Student: The target is the FabA/FabZ beta-hydroxyacyl-(acyl-carrier-protein) dehydratase from Weeksella.

Target sequence: MAVLHKFYTVISNEEKTENSYQVLIELNKNHSIFEGHFPGNPVTPGVCMIQIIKELVEEITQQKWRLNKLSNVKFMAIINPQEHPILHISLDIQKYHNRLRVKGMTVYESVVALKLSAEFENSML

Starting minibinder: ESELVKAMKKFAEALLKGEIPKELGSGSEYGFPPIPYDEEKELYKDEKITIYADAKDKAITIRLKNN

Modelled complex:
Amino acid sequence: MAVLHKFYTVISNEEKTENSYQVLIELNKNHSIFEGHFPGNPVTPGVCMIQIIKELVEEITQQKWRLNKLSNVKFMAIINPQEHPILHISLDIQKYHNRLRVKGMTVYESVVALKLSAEFENSML
Amino acid sequence: ESELVKAMKKFAEALLKGEIPKELGSGSEYGFPPIPYDEEKELYKDEKITIYADAKDKAITIRLKNN
Repeated sequence: MAVLHKFYTVISNEEKTENSYQVLIELNKNHSIFEGHFPGNPVTPGVCMIQIIKELVEEITQQKWRLNKLSNVKFMAIINPQEHPILHISLDIQKYHNRLRVKGMTVYESVVALKLSAEFENSML
Repeated sequence: ESELVKAMKKFAEALLKGEIPKELGSGSEYGFPPIPYDEEKELYKDEKITIYADAKDKAITIRLKNN
């Protein structure tokens, strides 16, 4: 079950090459999270950006995962959902035994907002 | 230490536990992205967590060393 209920919708998901995906999402700029973060100046929380990537990985792999390691995450720009609700997310998902090694990048209008390198493990086994 | 660094430390600690601290971010500054582009600067470091401003990439970087 997605933790970020109604926070975003997936517009498209294209597998570019083996293990490489380009995902287009739209943030729900009217989501209640933005009322508290922050009134009059909505900012997408960094934790939500990481959770979005986790949920996309789970949808792509049709499996539940648990974050095992996050070796590097860079917060490079603020995402205001009123100004930039459309996000392009690049994912490189490499399977290694019962783990996934994921590199993600979130972009709006040529601005890189987030980059991460993470390893997930199978939460059901 | 600034409120931003405190929030990023709590965020990094939750990530080390494999958690997404949704409850910790409700009505707080947790998880909001920083905007320090001025200079390269170490904001926090301990045995498992490094947080630094990266002027070259115009980013705040969190590095985690797992157990």

Tutor: Every structure and outcome here is a computed prediction, and nothing is measured.

Student: What does the first step, S28F+F32V+I60T, do to the binder?

Tutor: It ranks level with the start, which stays the parent. Positions 28 and 32 lie in a loop and 60 in the third strand. Neither design docks convincingly, so there are no reliable contacts to compare.

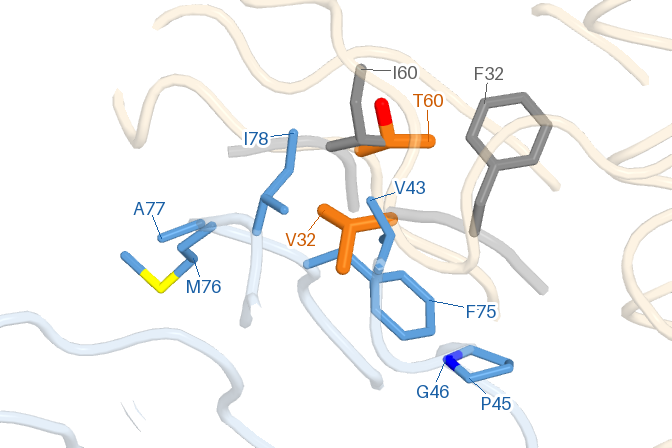
F32V and I60T near target P45, F75 and M76, with old side chains gray, new ones orange and target residues blue. Each close-up shows one of several predicted models, with close polar atoms joined by dashes; only those that persist from model to model count as bonds in the text.

Student: And G31S alone?

Tutor: The ranking is essentially unchanged, and the edit is dropped. Serine adds a hydroxyl to the loop, but the binder still has no dependable placement.

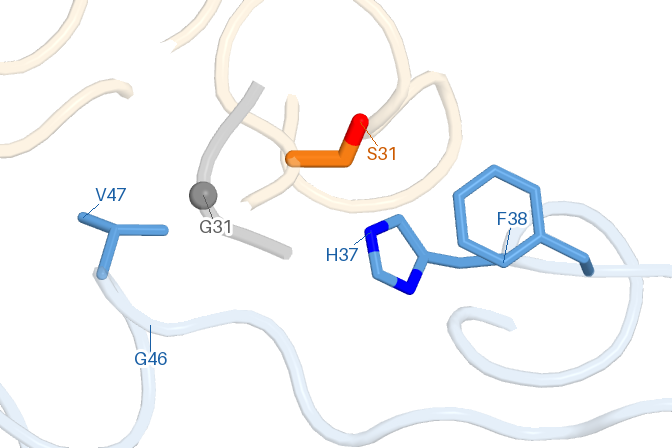
G31S beside target H37, F38, G46 and V47.

Student: What about F11N+I20L+I62L?

Tutor: It ranks higher and becomes the parent. A credible complex appears: N11, in the binder's first helix, rests on target V47, and loop residue L20 nestles among target V3, L4, V47 and Q51. In the third strand, L62 meets target L70 and F75 and pairs its backbone with target V73. Leucine branches farther from the backbone than isoleucine and may fit these patches better, though no edit is isolated.

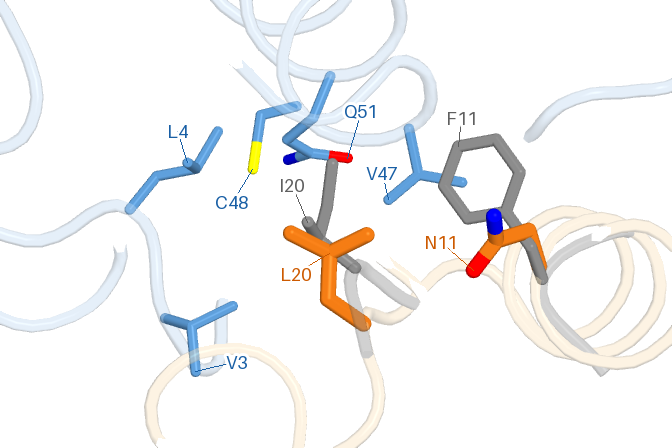
I20L and F11N near target V3, L4, V47 and Q51, with the old binder overlaid on the new pose.

Student: How does G25N+G31H+P33G fare?

Tutor: It roughly ties with the parent, which stays. In the binder's loop, N25 firms up a faint contact with target G36, and H31 leans on target H37 and F38. Position 33 trades glancing contacts with target A77 and I78 for one with F75. The added packing brings no evident benefit.

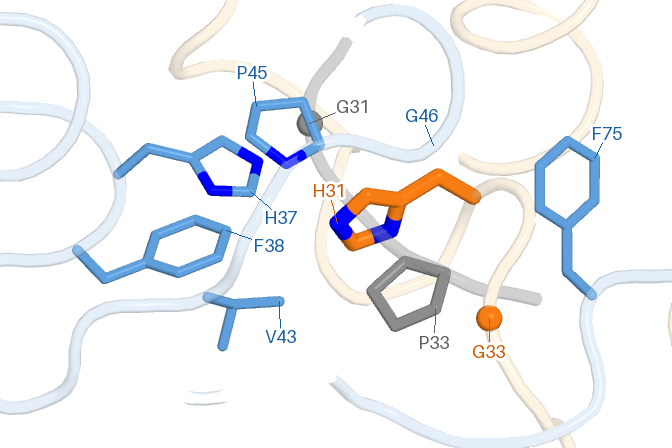
G31H and P33G near target H37, F38 and F75, with the old binder overlaid on the new pose.

Student: What happens with A59I+L62V in the third strand?

Tutor: The pair underperforms in silico, and the placement becomes uncertain. The parent's A59 touches target M76, while its L62 reaches target L70 and F75. Isoleucine may crowd the first site, or valine may fall short at the second.

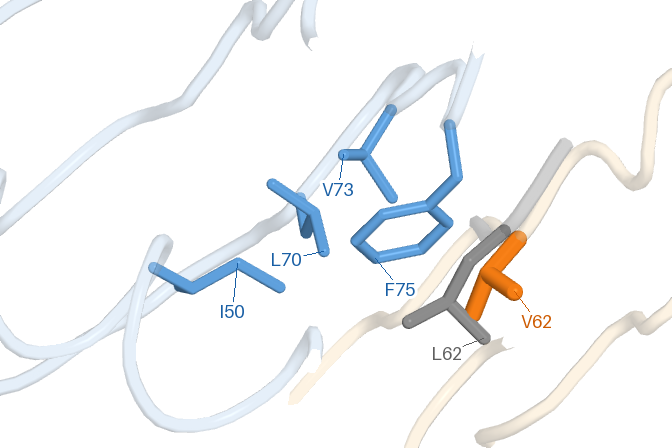
L62V with target I50, L70, V73 and F75.

Student: And P33Q in the loop?

Tutor: This edit outperforms the parent in silico and is kept. Proline only grazes target A77 and I78, and glutamine only grazes target V43, F75 and I78. Meanwhile binder Y30 replaces S28 against target F38. Removing proline's ring may let the loop resettle, but direct contacts explain little.

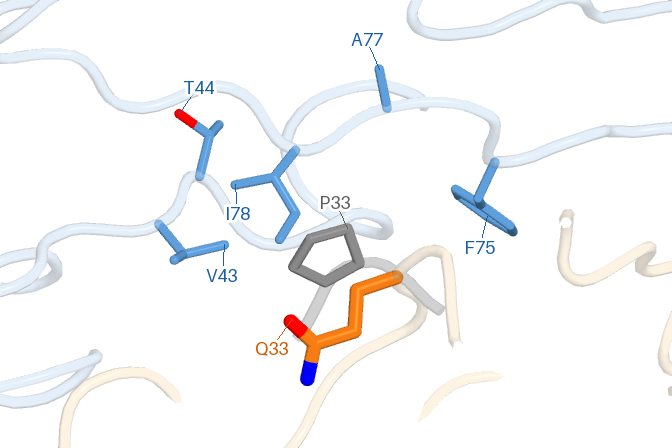
P33Q among target V43, F75, A77 and I78.

Student: What does R63Q do?

Tutor: It ranks lower. Both residues hydrogen-bond from the third strand to the backbone of target S71, but only arginine also lies against that residue. Its longer side chain probably supplies useful packing.

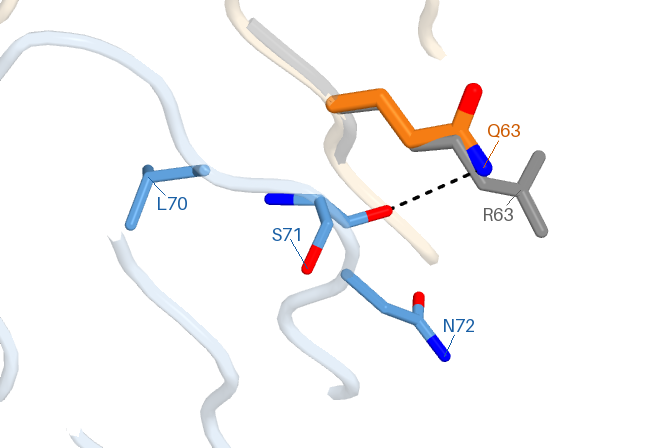
R63Q beside target L70, S71 and N72.

Student: Suppose three leucines become isoleucines, L20I+L62I+L64I?

Tutor: That ranks far lower, with no trustworthy complex. In the parent, L20 covers target V3, L4 and V47, while binder L62 and L64 contact target F75 and L70 and make backbone bonds to the target's strand. Both amino acids are hydrophobic, so shape seems to matter, though the responsible position is unclear.

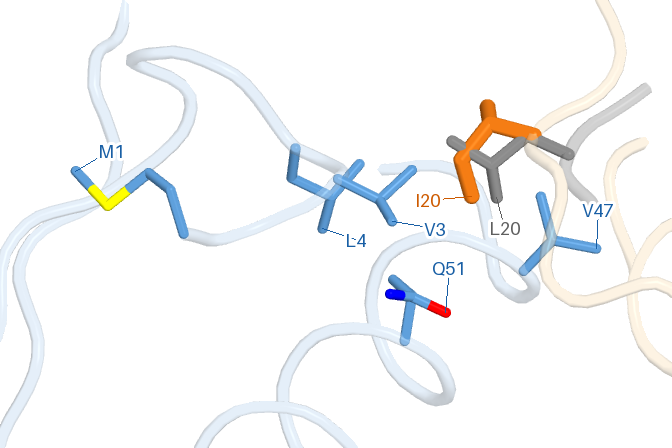
L20I near target V3, L4, V47 and Q51.

Student: How about S26K+G31S?

Tutor: It ranks higher, and both edits carry forward. Binder G31 merely brushes target H37, whereas S31 sits against target P45 and hydrogen-bonds to the backbones of target G46 and V47. Position 26 loses its faint touch on target G36, making serine the likelier contributor. G31S alone makes no difference to the starting design, perhaps because it needs an already positioned loop.

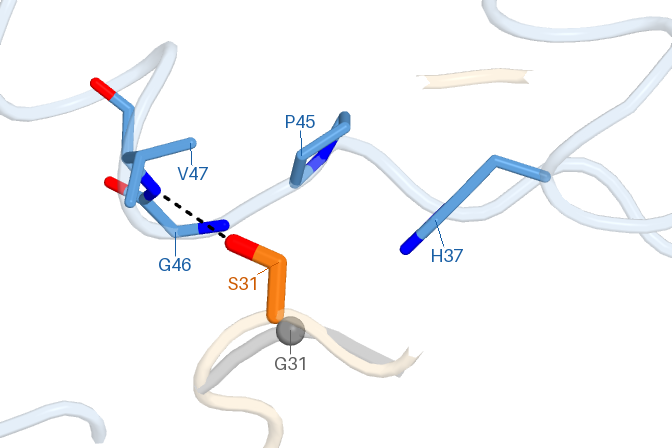
G31S with target H37, P45, G46 and V47.

Student: What comes of L24F+N66S?

Tutor: It underperforms the parent in silico. Binder F24 keeps leucine's contacts with target I33, P45 and V47 and adds H37. In the third strand, S66 gains hydrogen bonds to target N68 but loses asparagine's packing there and its bond to the backbone of target L67. Those losses, or the ring's bulk, may outweigh the gains.

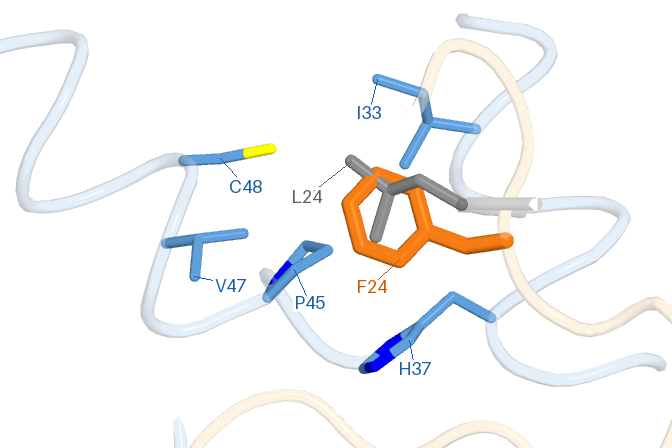
L24F near target I33, H37, P45 and V47.

Student: And L15I+G25D+F32L?

Tutor: This ranks lower too. Helix position 15 keeps target V47 but loses I50. Binder D25 meets target S32 and I33, while the backbone bond to target G36 passes to binder G27. Binder L32 retains target V47 and F75 and gains a backbone bond to G46, yet neighboring S31 loses its bond to target V47. Thinner helix packing or a shifted loop could be responsible.

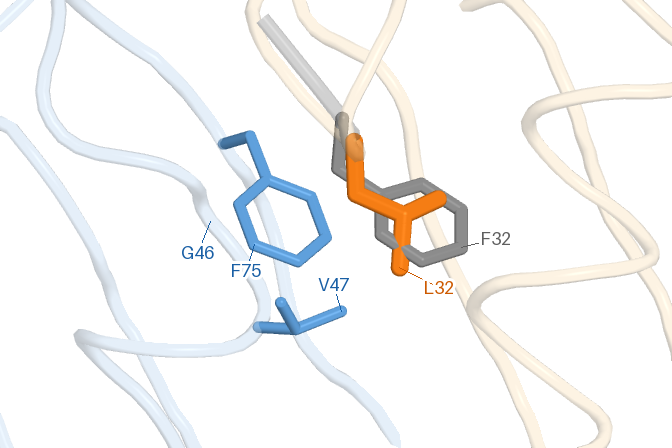
F32L beside target G46, V47 and F75.

Student: What about D57F+I60F+T61L?

Tutor: It underperforms by a wide margin in silico and no longer docks reliably. In the parent, D57 forms a salt bridge with target K74, I60 has both backbone and packing contacts with target F75, and T61 only skims the target's strand. Crowding at 60 or the lost charge might matter, but the edits cannot be separated.

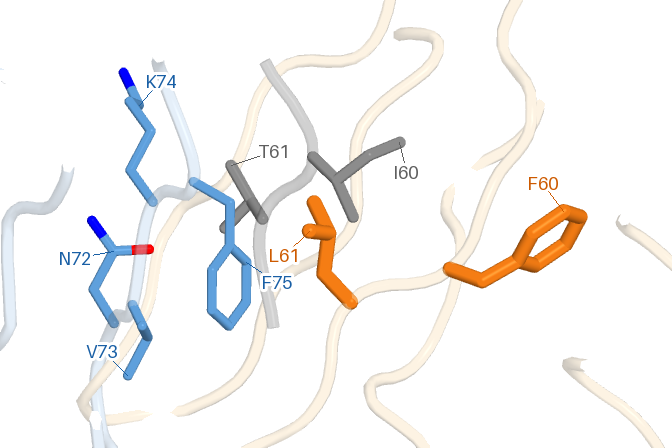
I60F and T61L near target V73, K74 and F75, with the variant overlaid on the parent's pose.

Student: How does N11F+F32L compare?

Tutor: It ranks far lower. Binder F11 adds target I50 to its V47 contact, but binder L32 and P21 both lose target V47. Binder S31 also loses target P45 and its bond to V47. A bulky helix residue may displace the loop, although F32L appears in the lower-ranking L15I+G25D+F32L too and may share the blame.

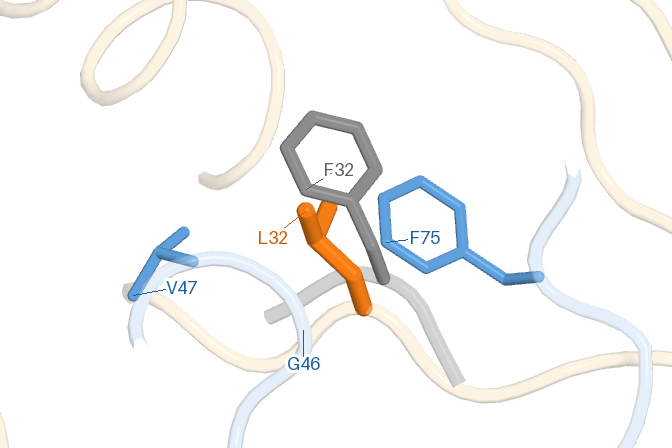
F32L with target G46, V47 and F75.

Student: And E29L+S31D+L64T?

Tutor: The variant ranks lower. Position 29 stays marginal beside target H37 and F38. Binder D31 keeps most of serine's contacts but loses the backbone pairing with target G46. Binder T64 still meets target L70 and adds a hydrogen bond. A charge in the snug loop site, or a polar group against leucine, may be costly.

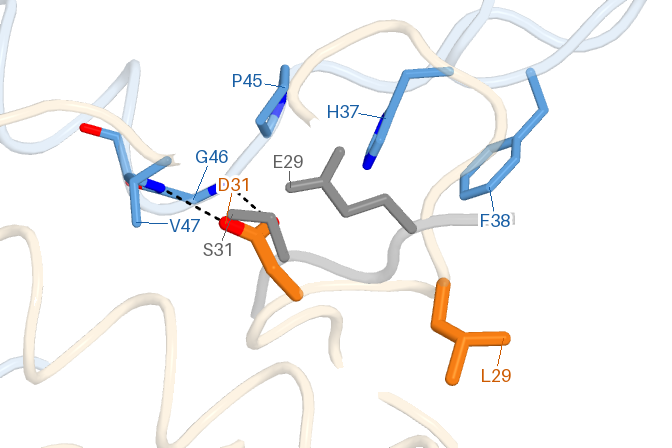
S31D and E29L near target H37, F38, P45 and G46.

Student: What does F32V+D54E+K65R give?

Tutor: A design that ranks far lower and has no clear placement. The parent's F32 spans target V47 and F75, its second-strand D54 pairs with the charge of target K74, and its K65 hardly reaches target N68 and K69. Since the other two edits preserve charge, losing the aromatic ring is a plausible but unproven cause.

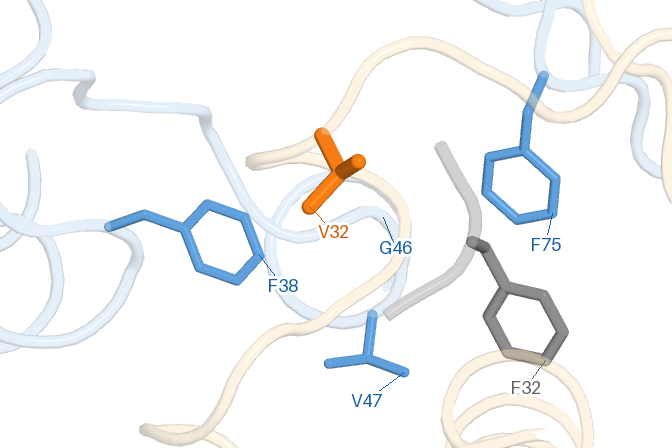
F32V near target G46, V47 and F75, with the variant overlaid on the parent's pose.

Student: What about L4E+E29A+T61V?

Tutor: It outperforms in silico and becomes the parent. Binder V61 rests against target K74, which threonine only skims; valine suits a strand and may favor lysine's hydrocarbon stem. Position 29 goes from faint contacts to a hydrogen bond between its backbone and target H37. Binder position 4, in the helix, has no stable target contact either way. The credit cannot be divided.

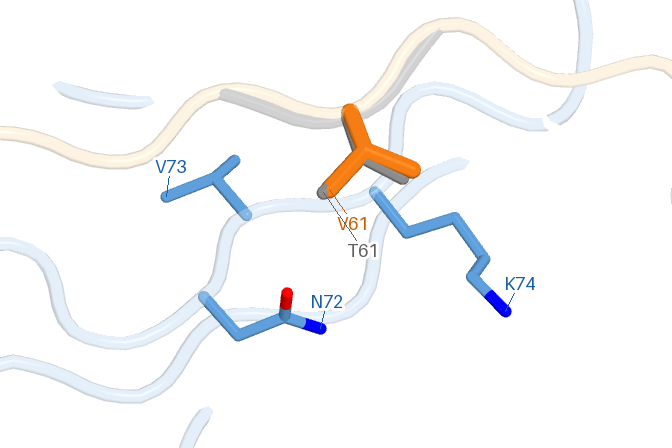
T61V beside target N72, V73 and K74.

Student: And the loop edits E23D+D57P+K58A?

Tutor: They rank higher and are all kept. Position 57 gives up its salt bridge to target K74 and its contact with M76, while 23 stays off the target and 58 stays peripheral. Elsewhere, binder F32, Q33 and D54 gain packing with target G46, I78 and K74, respectively. Proline may set a helpful turn, so the benefit could be indirect.

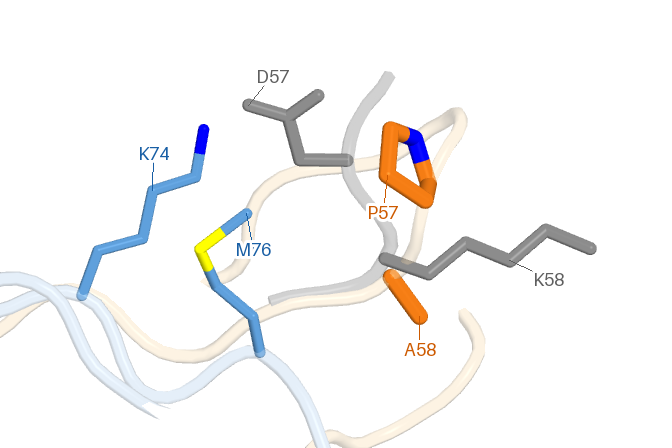
K58A and D57P near target K74 and M76.

Student: How does L24K+L62A+N66H do?

Tutor: It underperforms heavily in silico, leaving no convincing complex. Lysine puts a charge where binder L24 meets nonpolar target I33, P45 and V47. Alanine shortens the side chain that reaches target F75, and histidine replaces the asparagine bonded to target L67 and N68. Any of these could hurt.

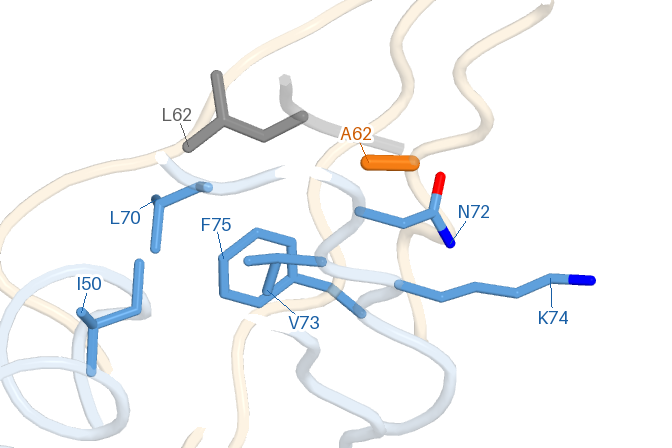
L62A near target L70, V73 and F75, with the variant overlaid on the parent's pose.

Student: And L20Q+R63N+K65E?

Tutor: This ranks far lower. Binder Q20 touches only target A2, abandoning leucine's site among V3, L4, V47 and Q51. Binder N63 loses packing with target S71 and bonds to the backbone of target N72, while position 65 remains marginal. Polar glutamine probably suits that largely greasy patch poorly, and the loss at 63 echoes R63Q.

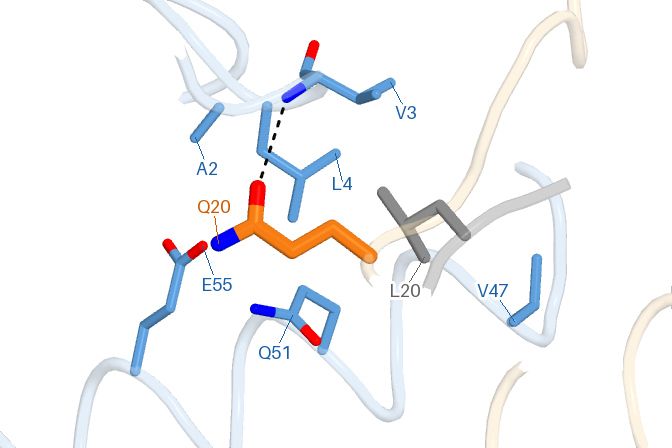
L20Q with target A2, V3, L4, V47 and Q51.

Student: Which design is best overall?

Tutor: The parent produced by E23D+D57P+K58A, which also carries L4E+F11N+I20L+S26K+E29A+G31S+P33Q+T61V+I62L. It ranks far higher than the start, and its interface is predicted with confidence.

Final sequence: ESEEVKAMKKNAEALLKGELPKDLGKGSAYSFQPIPYDEEKELYKDEKITIYADAKPAAIVLRLKNN

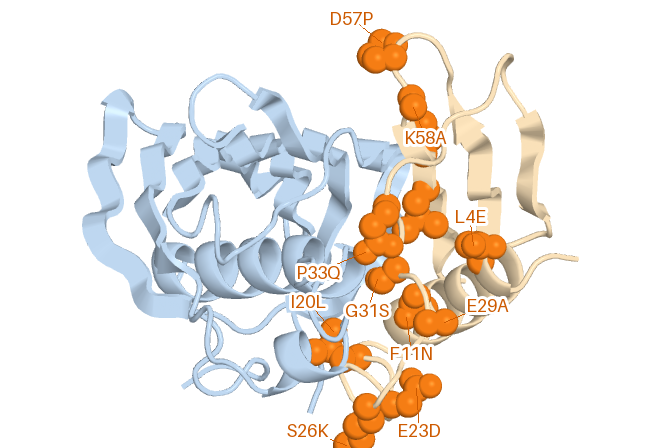
The final complex, with the target pale blue, the binder pale orange and side chains that differ from the start as orange spheres.

Student: So what does this target want from a binder?

Tutor: The predictions favor a strand paired along target N68 to F75. Binder I60, L62, L64 and N66 supply the backbone bonds, with aliphatic side chains covering target F75 and L70. Long R63 lies against target S71, while nonpolar V61 and acidic D54 engage target K74.

They also favor hydrophobic cover around target V47, from binder leucines 15, 20 and 24 and aromatic F32, with the smaller asparagine at 11. Binder S31 offers a compact hydrogen-bonding partner for the backbone of target G46 and V47, and glutamine is preferred to proline at binder position 33.

Designs tend to rank lower when those leucines become beta-branched or polar, when binder positions 32, 62 or 63 shrink, or when phenylalanine occupies 11, 24 or 60. Most of that evidence comes from combined edits, so it is a guide to side-chain shape more than a rule for each position.